A nanobody against an archaeal-type peptidyl-tRNA hydrolase

The surface this nanobody covers is made of helices, the loops beside them and the target's proline-rich C-terminal tail, and it mixes hydrophobic side chains with charged ones. The target is an archaeal-type peptidyl-tRNA hydrolase from Polyangiales, possibly a single domain of it. All structures and outcomes here are computed predictions, and none comes from an assay.

Target sequence: MDASDGLDDAALWAAFTGKTLTHAQWTHRAHLRVAWLHLSRWSLDEAHLRMRAAIIRLNEVHGLEETPARGYFETLTRVWLVLVAAARRERACASSLAFLHAFPSLLDREAPLRFYTRERLMSAHARSVWVEPDRAPLPEP

Starting nanobody: DVQLQASGGGSVQAGGSLRLSCVASQNISKVDSVGWYRQVPGSQRERVALIFLGSSFYAGSVEGRFTISRDNAKNSIYLQMNNLKPEDSAVYYCRARGKGEYWGQGTQVTVSS

Backbone model:
């Protein structure tokens, strides 16, 4: 059982925005659900801006050090937002948990490797700024 | 501009099988999703099957009976339809979506009891 699955959308949103979401609850499923919730409220660019700020702040609350190999990754965050946005275009869902049920392929943490080599995706440059994929174009959000 | 040509429809008795094919005029390996939809006159077109990010999804009414597949080498999308029922009778349309949305012209499936 995923540590975040007990939170409905309202509770997850409140915990994320209020910075009370624990490190243990901040799972891959939680990341996708929070991305879905942002995209339900804002455009892709606005959602990205807001998530960047919130993730960096949440990392601080959790006591996580930002290093070239740890913390907030700009390109990876954008890639996941694009994948969630593209999936949202394919099927409307009533909740973020229903969304994850509808798109189990998003649960594969290696999904971005369909579009990027690991070397490019995890590079220091891709961590700091947006970098274009080197294997295949991303789906249209 | 991508053009999709659907084929493989026809008449079959209930319980029978059909395989629909959809051939693209250009390489479709980079589209975001491919799918099959169906429409009965007077009704909205409904999604029957979808491939997105390597996973396949089906409408509840066809789950376990229909299988979507794609063959990128042949620029083709397929729908294998088993255990057909009269309520499966419709015009079936293939669809590909990326930067644009592309539809086949449709192929009629008629299932008699």
């Amino acid at each position: 059982m995923d540590a975040s699955d007990g939170l409905d959308d309202a509770a997850l949103w409140a915990a994320f925005t209020g910075k009370t979401l624990t490190h243990a609850q901040w799972t891959h499923r939680a990341h996708l659900r929070v991305a879905w919730l942002h995209l339900s409220r804002w455009s892709l660019d606005e959602a990205h801006l807001r998530m960047r700020a919130a993730i960096i702040r949440l990392n601080e609350v959790h006591g996580l050090e930002e290093t070239p190999a740890r913390g907030y990754f700009e390109t990876l965050t954008r890639v996941w937002l694009v994948l969630v946005a593209a999936a949202r275009r394919e099927r409307a869902c009533a909740s973020s948990l229903a969304f994850l049920h509808a798109f189990p392929s998003l649960l594969d943490r290696e999904a971005p490797l369909r579009f990027y080599t690991r070397e490019r995706l995890m590079s220091a440059h891709a961590r700091s700024v947006w970098v274009e994929p080197d294997r295949a174009p991303l789906p249209e959000p | 501009d991508v053009q999709l040509q659907a084929s493989g429809g026809g008449s079959v008795q209930a319980g029978g099988s059909l395989r629909l094919s959809c051939v693209a005029s250009q390489n479709i390996s980079k589209v975001d999703s491919v799918g099959w939809y169906r429409q009965v006159p007077g009704s909205q077109r409904e999604r029957v099957a979808l491939i997105f990010l390597g996973s396949s999804f089906y409408a509840g009414s066809v789950e376990g009976r229909f299988t979507i597949s794609r063959d990128n080498a042949k620029n083709s999308i397929y729908l294998q339809m088993n255990n057909l029922k009269p309520e499966d009778s419709a015009v079936y349309y293939c669809r590909a979506r990326g930067k644009g949305e592309y539809w086949g012209q449709g192929t009629q499936v008629t299932v008699s009891s």

Residues are numbered sequentially along each chain, without an antibody numbering scheme. Every mutation is in the binder, and each variant is compared with the reference, the best design up to that point. The starting design is the first reference.

The first variant changes arginine 97 to alanine and glycine 98 to serine, both in CDR3, and ranks far lower. In the reference, Arg97 forms a salt bridge with target Glu90 and lies against the like-charged target Arg89, while Gly98 grazes target Glu140. The variant has no reliable pose. Losing the salt bridge is a plausible cause, but the two mutations cannot be separated.

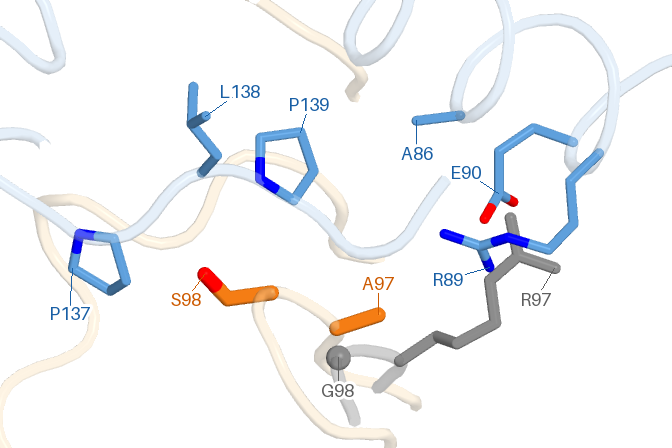
Arginine 97 to alanine and glycine 98 to serine near target Arg89, Glu90 and Pro139, with old side chains gray, new ones orange and target residues blue. Each close-up shows one of several predicted models, with close polar atoms joined by dashes; a bond that most other predictions lack is treated as absent in the text.

With arginine 97 to phenylalanine and lysine 99 to arginine, computed binding goes down. Arginine keeps the charge of Lys99, which rests against target Glu140, but phenylalanine cannot form a salt bridge with target Glu90. The placement of this variant is uncertain, and either mutation could be responsible.

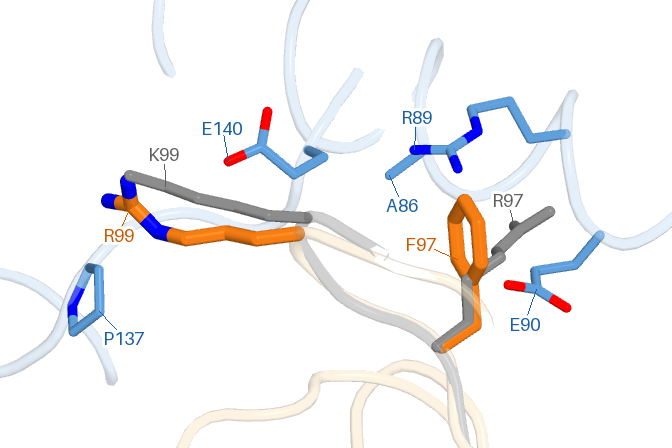
Arginine 97 to phenylalanine and lysine 99 to arginine, laid onto the reference pose near target Arg89, Glu90 and Glu140.

Phenylalanine 52 to leucine, in CDR2, gives a much poorer predicted binder. The original ring sits against target Ala86, Ala87, Glu90 and Phe103. Leucine is also hydrophobic, yet no dependable pose emerges, which suggests that this patch needs the size or flat face of the ring.

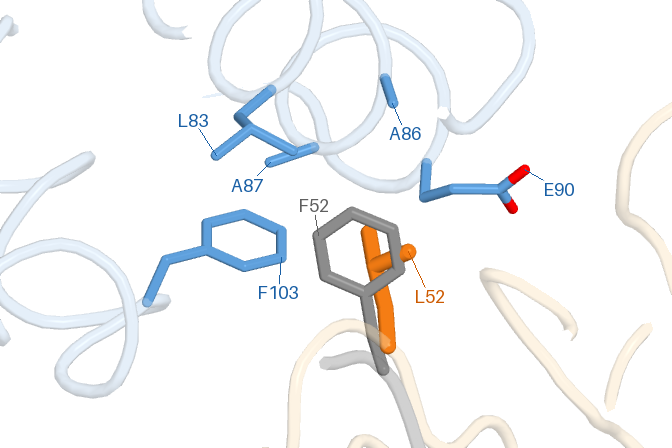
Phenylalanine 52 to leucine beside target Ala86, Ala87, Glu90 and Phe103.

Serine 33 to asparagine in CDR1, combined with phenylalanine 52 to aspartate, is far inferior by the score. Ser33 hydrogen bonds to target Glu90 in the reference, and the variant cannot be placed with confidence. Aspartate would bring a negative charge to a largely nonpolar patch beside that glutamate, though the asparagine may contribute too.

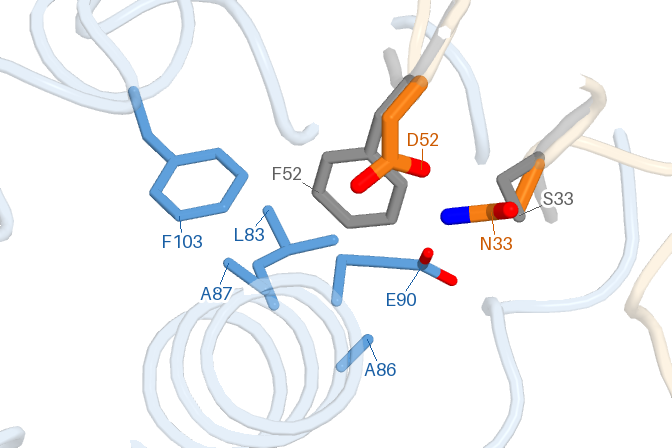
Serine 33 to asparagine and phenylalanine 52 to aspartate, laid onto the reference pose near target Ala87, Glu90 and Phe103.

Changing arginine 95 to tyrosine, in CDR3, sends computed binding sharply down. Arg95 also forms a salt bridge with target Glu90, which a neutral tyrosine cannot reproduce. No trustworthy pose remains, so this charge pair probably helps to locate the nanobody.

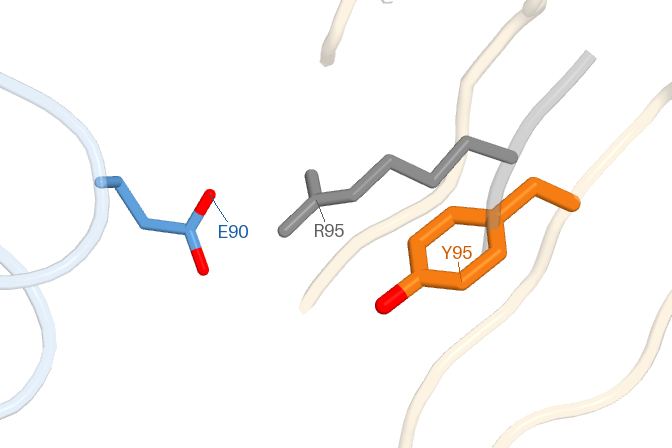
Arginine 95 to tyrosine beside target Glu90.

The variant with glycine 54 to alanine and arginine 97 to tryptophan ranks much lower. Gly54, in CDR2, only brushes target Arg114, while tryptophan replaces a partner of target Glu90 with a bulky neutral ring. The pose is unresolved, and the loss cannot be assigned to either mutation alone.

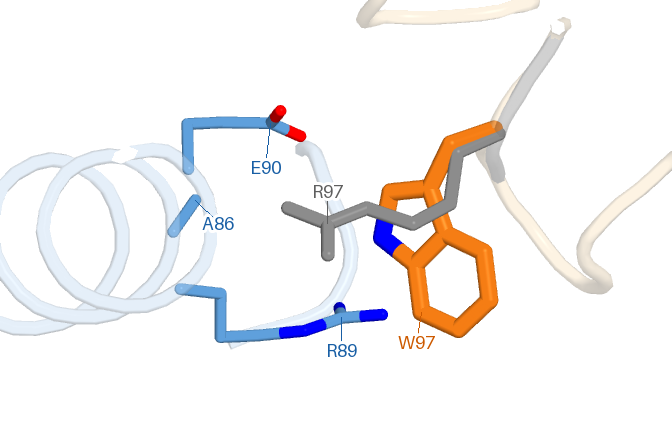
Arginine 97 to tryptophan, laid onto the reference pose near target Ala86, Arg89 and Glu90.

Phenylalanine 52 to glutamate is a far poorer predicted binder, again without a settled pose. The likely cost is twofold: the ring no longer covers target Ala86, Ala87 and Phe103, and a carboxylate would arrive close to that of target Glu90.

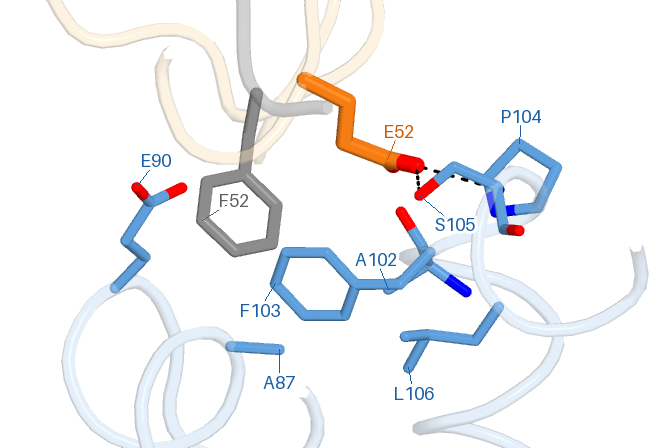
Phenylalanine 52 to glutamate near target Ala87, Glu90, Phe103 and Leu106.

For phenylalanine 52 to isoleucine, computed binding also falls steeply. The model finds no convincing placement for this branched side chain's variant. Together with the leucine result, this suggests that hydrophobicity alone cannot replace the ring's fit against the target's alanines and Phe103.

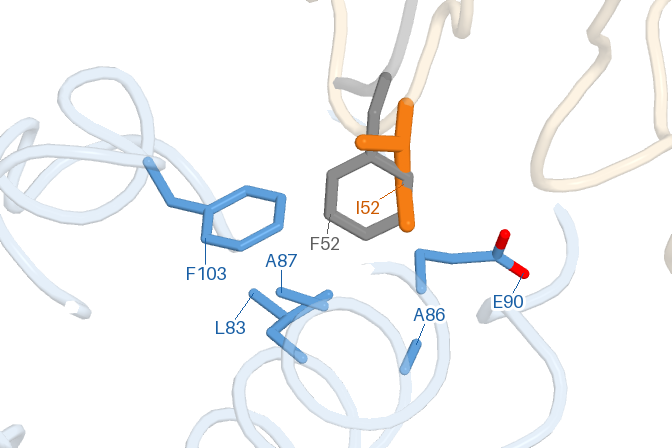
Phenylalanine 52 to isoleucine beside target Ala86, Ala87, Glu90 and Phe103.

Arginine 97 to lysine ranks lower. It keeps the positive charge but leaves the pose in doubt. In this reference, the reach or hydrogen-bonding geometry of arginine toward target Glu90 seems to matter beyond its charge.

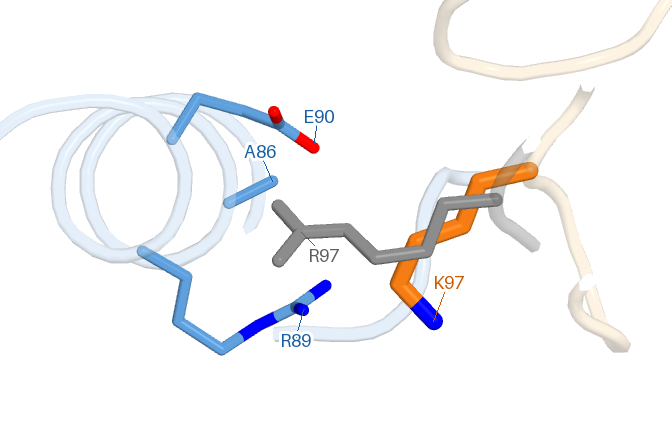
Arginine 97 to lysine near target Ala86, Arg89 and Glu90.

Lysine 99 to valine is inferior by the score. Lys99 lies along target Glu140, and a short branched side chain may not reach the tail. With no reliable pose for the variant, that explanation is tentative.

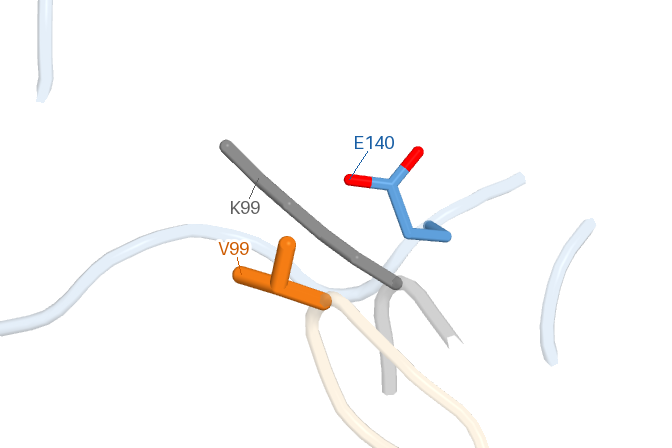
Lysine 99 to valine near target Glu140.

Mutating glycine 98 to glutamate yields a poorer predicted binder. The new side chain only skims target Pro139 and Glu140. Elsewhere, binder Asp32 loses its hydrogen bond to the Glu140 backbone, while binder Lys30 meets target Ala136, binder Arg47 forms a salt bridge with target Glu90, and binder Ser55 hydrogen bonds to the backbone of target Ser105. An added acid near the acidic end of the tail may be unfavorable, but these mixed changes do not clearly explain the drop.

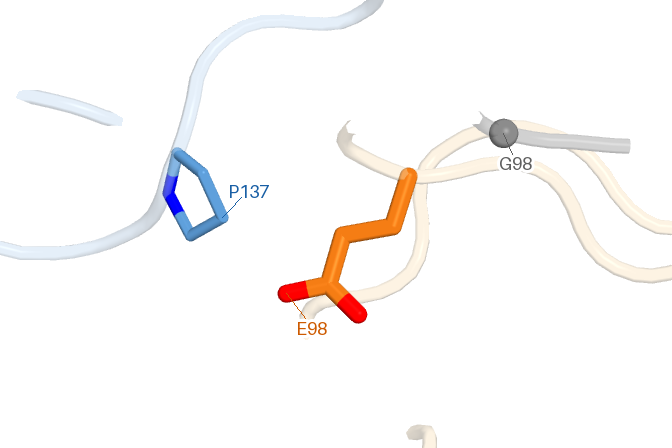
Glycine 98 to glutamate near target Pro137.

Lysine 99 to tyrosine leaves computed binding about level, and the reference stays. The ring keeps the contact with target Glu140 and adds one with target Pro137. Positive charge therefore looks dispensable here, perhaps provided that the side chain is long enough to meet the tail.

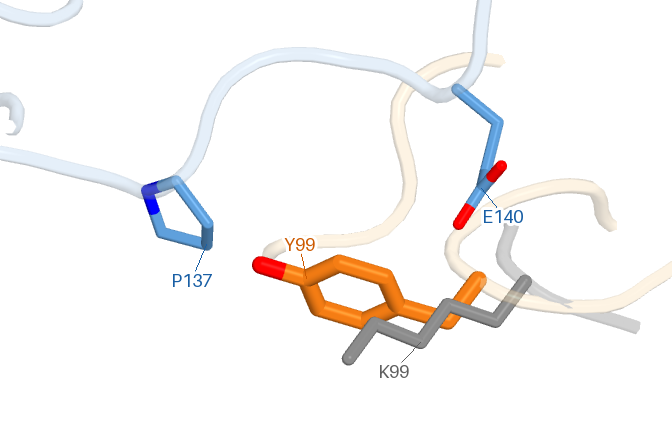
Lysine 99 to tyrosine beside target Pro137 and Glu140.

Serine 33 to leucine together with phenylalanine 57 to leucine ranks far higher and becomes the reference. Leu33 rests against target Glu90 where serine made a hydrogen bond. In CDR2, Phe57 lay on target Ala102, Phe103 and Pro104, whereas Leu57 keeps Phe103 and reaches target Arg91. Binder Phe52 leaves Glu90 and gains a backbone hydrogen bond to target Ser105, and binder Ser55 settles against Pro104. Binder Asp32 loses its hydrogen bond to the tail, and binder Lys30 approaches the like-charged target Arg135. CDR2 appears to seat more closely, although neither leucine can be credited alone.

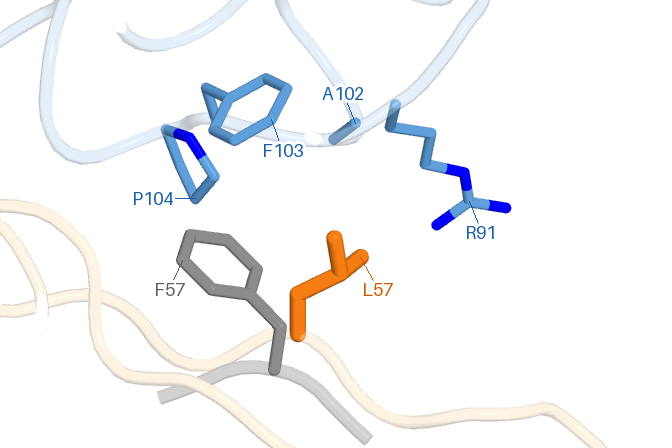
Phenylalanine 57 to leucine among target Arg91, Ala102, Phe103 and Pro104.

Aspartate 32 to tyrosine, in CDR1, is a better predicted binder and is carried forward. Aspartate touched only target Pro139, while tyrosine spans Pro139 and Phe115, nonpolar partners that should suit an aromatic ring. Binder Lys30 trades its like-charge approach to target Arg135 for a hydrogen bond to that residue's backbone. Binder Arg97 also loses its contact and salt bridge with target Glu90.

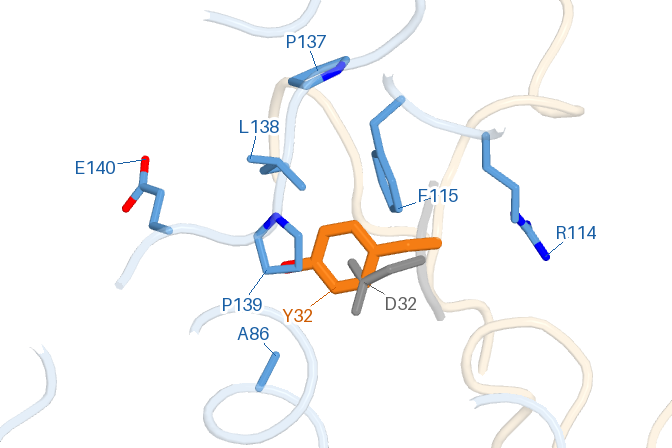
Aspartate 32 to tyrosine near target Phe115, Pro139 and Glu140.

When leucine 53 to phenylalanine is paired with leucine 57 to isoleucine, both in CDR2, the variant is far inferior by the score. Phe53 keeps the leucine's contacts with target Leu83, Arg114 and Phe115 and its backbone hydrogen bond to Ser105, and adds Ala111. Ile57 retains target Arg91 and Phe103 but lacks the Ala102 contact that Leu57 makes in this reference, and binder Ser55 comes away from Phe103. These modest shifts do not explain so large a loss or show which mutation causes it.

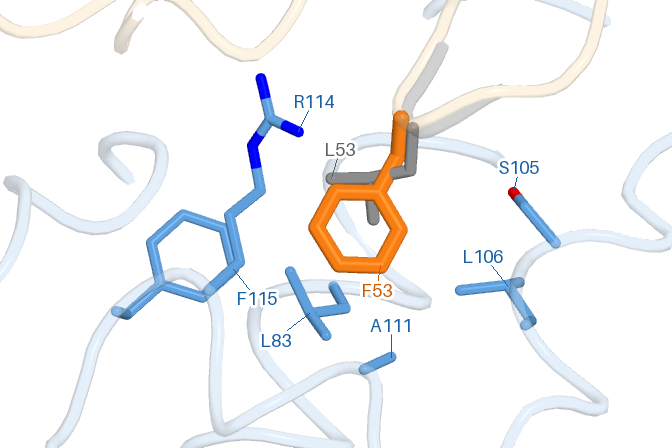
Leucine 53 to phenylalanine among target Leu83, Ala111, Arg114 and Phe115.

With arginine 97 to leucine, computed binding goes up, and this variant takes over as the reference. By now Arg97 merely grazes target Glu140, and Leu97 makes only slight contact with target Glu90. Framework Arg47 of the binder gains a salt bridge and close contact with Glu90 and moves away from the like-charged target Arg91. Binder Phe52 reaches target Leu106, while binder Leu53 loses its backbone hydrogen bond to Ser105 and Ser55 loses contact with Phe103. The earlier replacements at position 97 removed an engaged arginine, whereas this one removes a largely idle one. That may account for the different outcome, though leucine was not tried in the starting design.

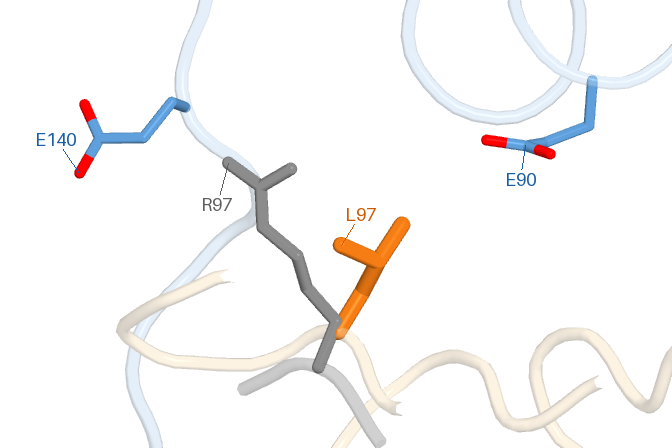
Arginine 97 to leucine near target Glu90 and Glu140.

Arginine 95 to phenylalanine ranks far lower. The salt bridge to target Glu90 disappears, and the ring finds no stable contact with the target. Binder Leu53 regains its backbone hydrogen bond, but Lys30 exchanges its hydrogen bond to target Arg135 for a like-charge approach, and Ser55 loses its packing against target Ser105. As with tyrosine, the missing charge pair is the likeliest cause.

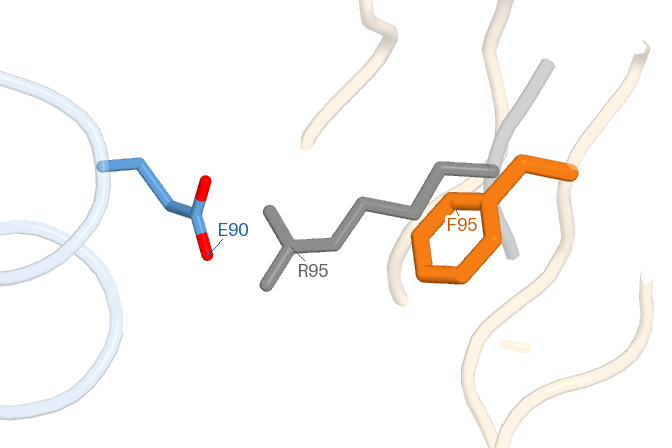
Arginine 95 to phenylalanine near target Glu90.

The best design overall carries aspartate 32 to tyrosine, serine 33 to leucine, phenylalanine 57 to leucine and arginine 97 to leucine. It ranks far higher than the starting design, and its interface is predicted with confidence.

Final nanobody: DVQLQASGGGSVQAGGSLRLSCVASQNISKVYLVGWYRQVPGSQRERVALIFLGSSLYAGSVEGRFTISRDNAKNSIYLQMNNLKPEDSAVYYCRALGKGEYWGQGTQVTVSS

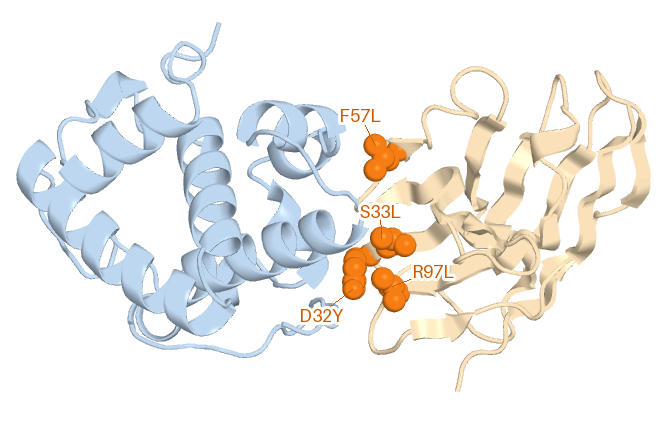
The final complex, with the target pale blue, the binder pale orange and the side chains that differ from the start as orange spheres.

The predictions favor a binder organized around target Glu90, with Arg95 and Arg47 supplying salt bridges and Leu33 and Leu50 lying alongside. They also favor phenylalanine at binder position 52, covering target Ala86, Ala87, Phe103 and Leu106, and tyrosine at 32, joining target Phe115 and Pro139. Leucines at 53 and 57 flank Phe52, the first against target Leu83, Arg114 and Phe115 and the second against Arg91, Ala102 and Phe103. The support for Leu33, Leu53 and Leu57 comes only from paired mutations. Binder Ser55 and Lys30 add hydrogen bonds to target Ser105 and the Arg135 backbone, but they, like Arg47 and Leu50, are untested by mutation.

The changes to avoid, by these predictions, are aliphatic or acidic residues at binder position 52, aromatic replacements for Arg95, glutamate at 98, valine at 99, and phenylalanine at 53 combined with isoleucine at 57. Position 99 accepts lysine or tyrosine about equally in the starting design. Position 97 appears to depend on its surroundings, with arginine favored while it pairs with target Glu90 and leucine favored once that pairing has gone.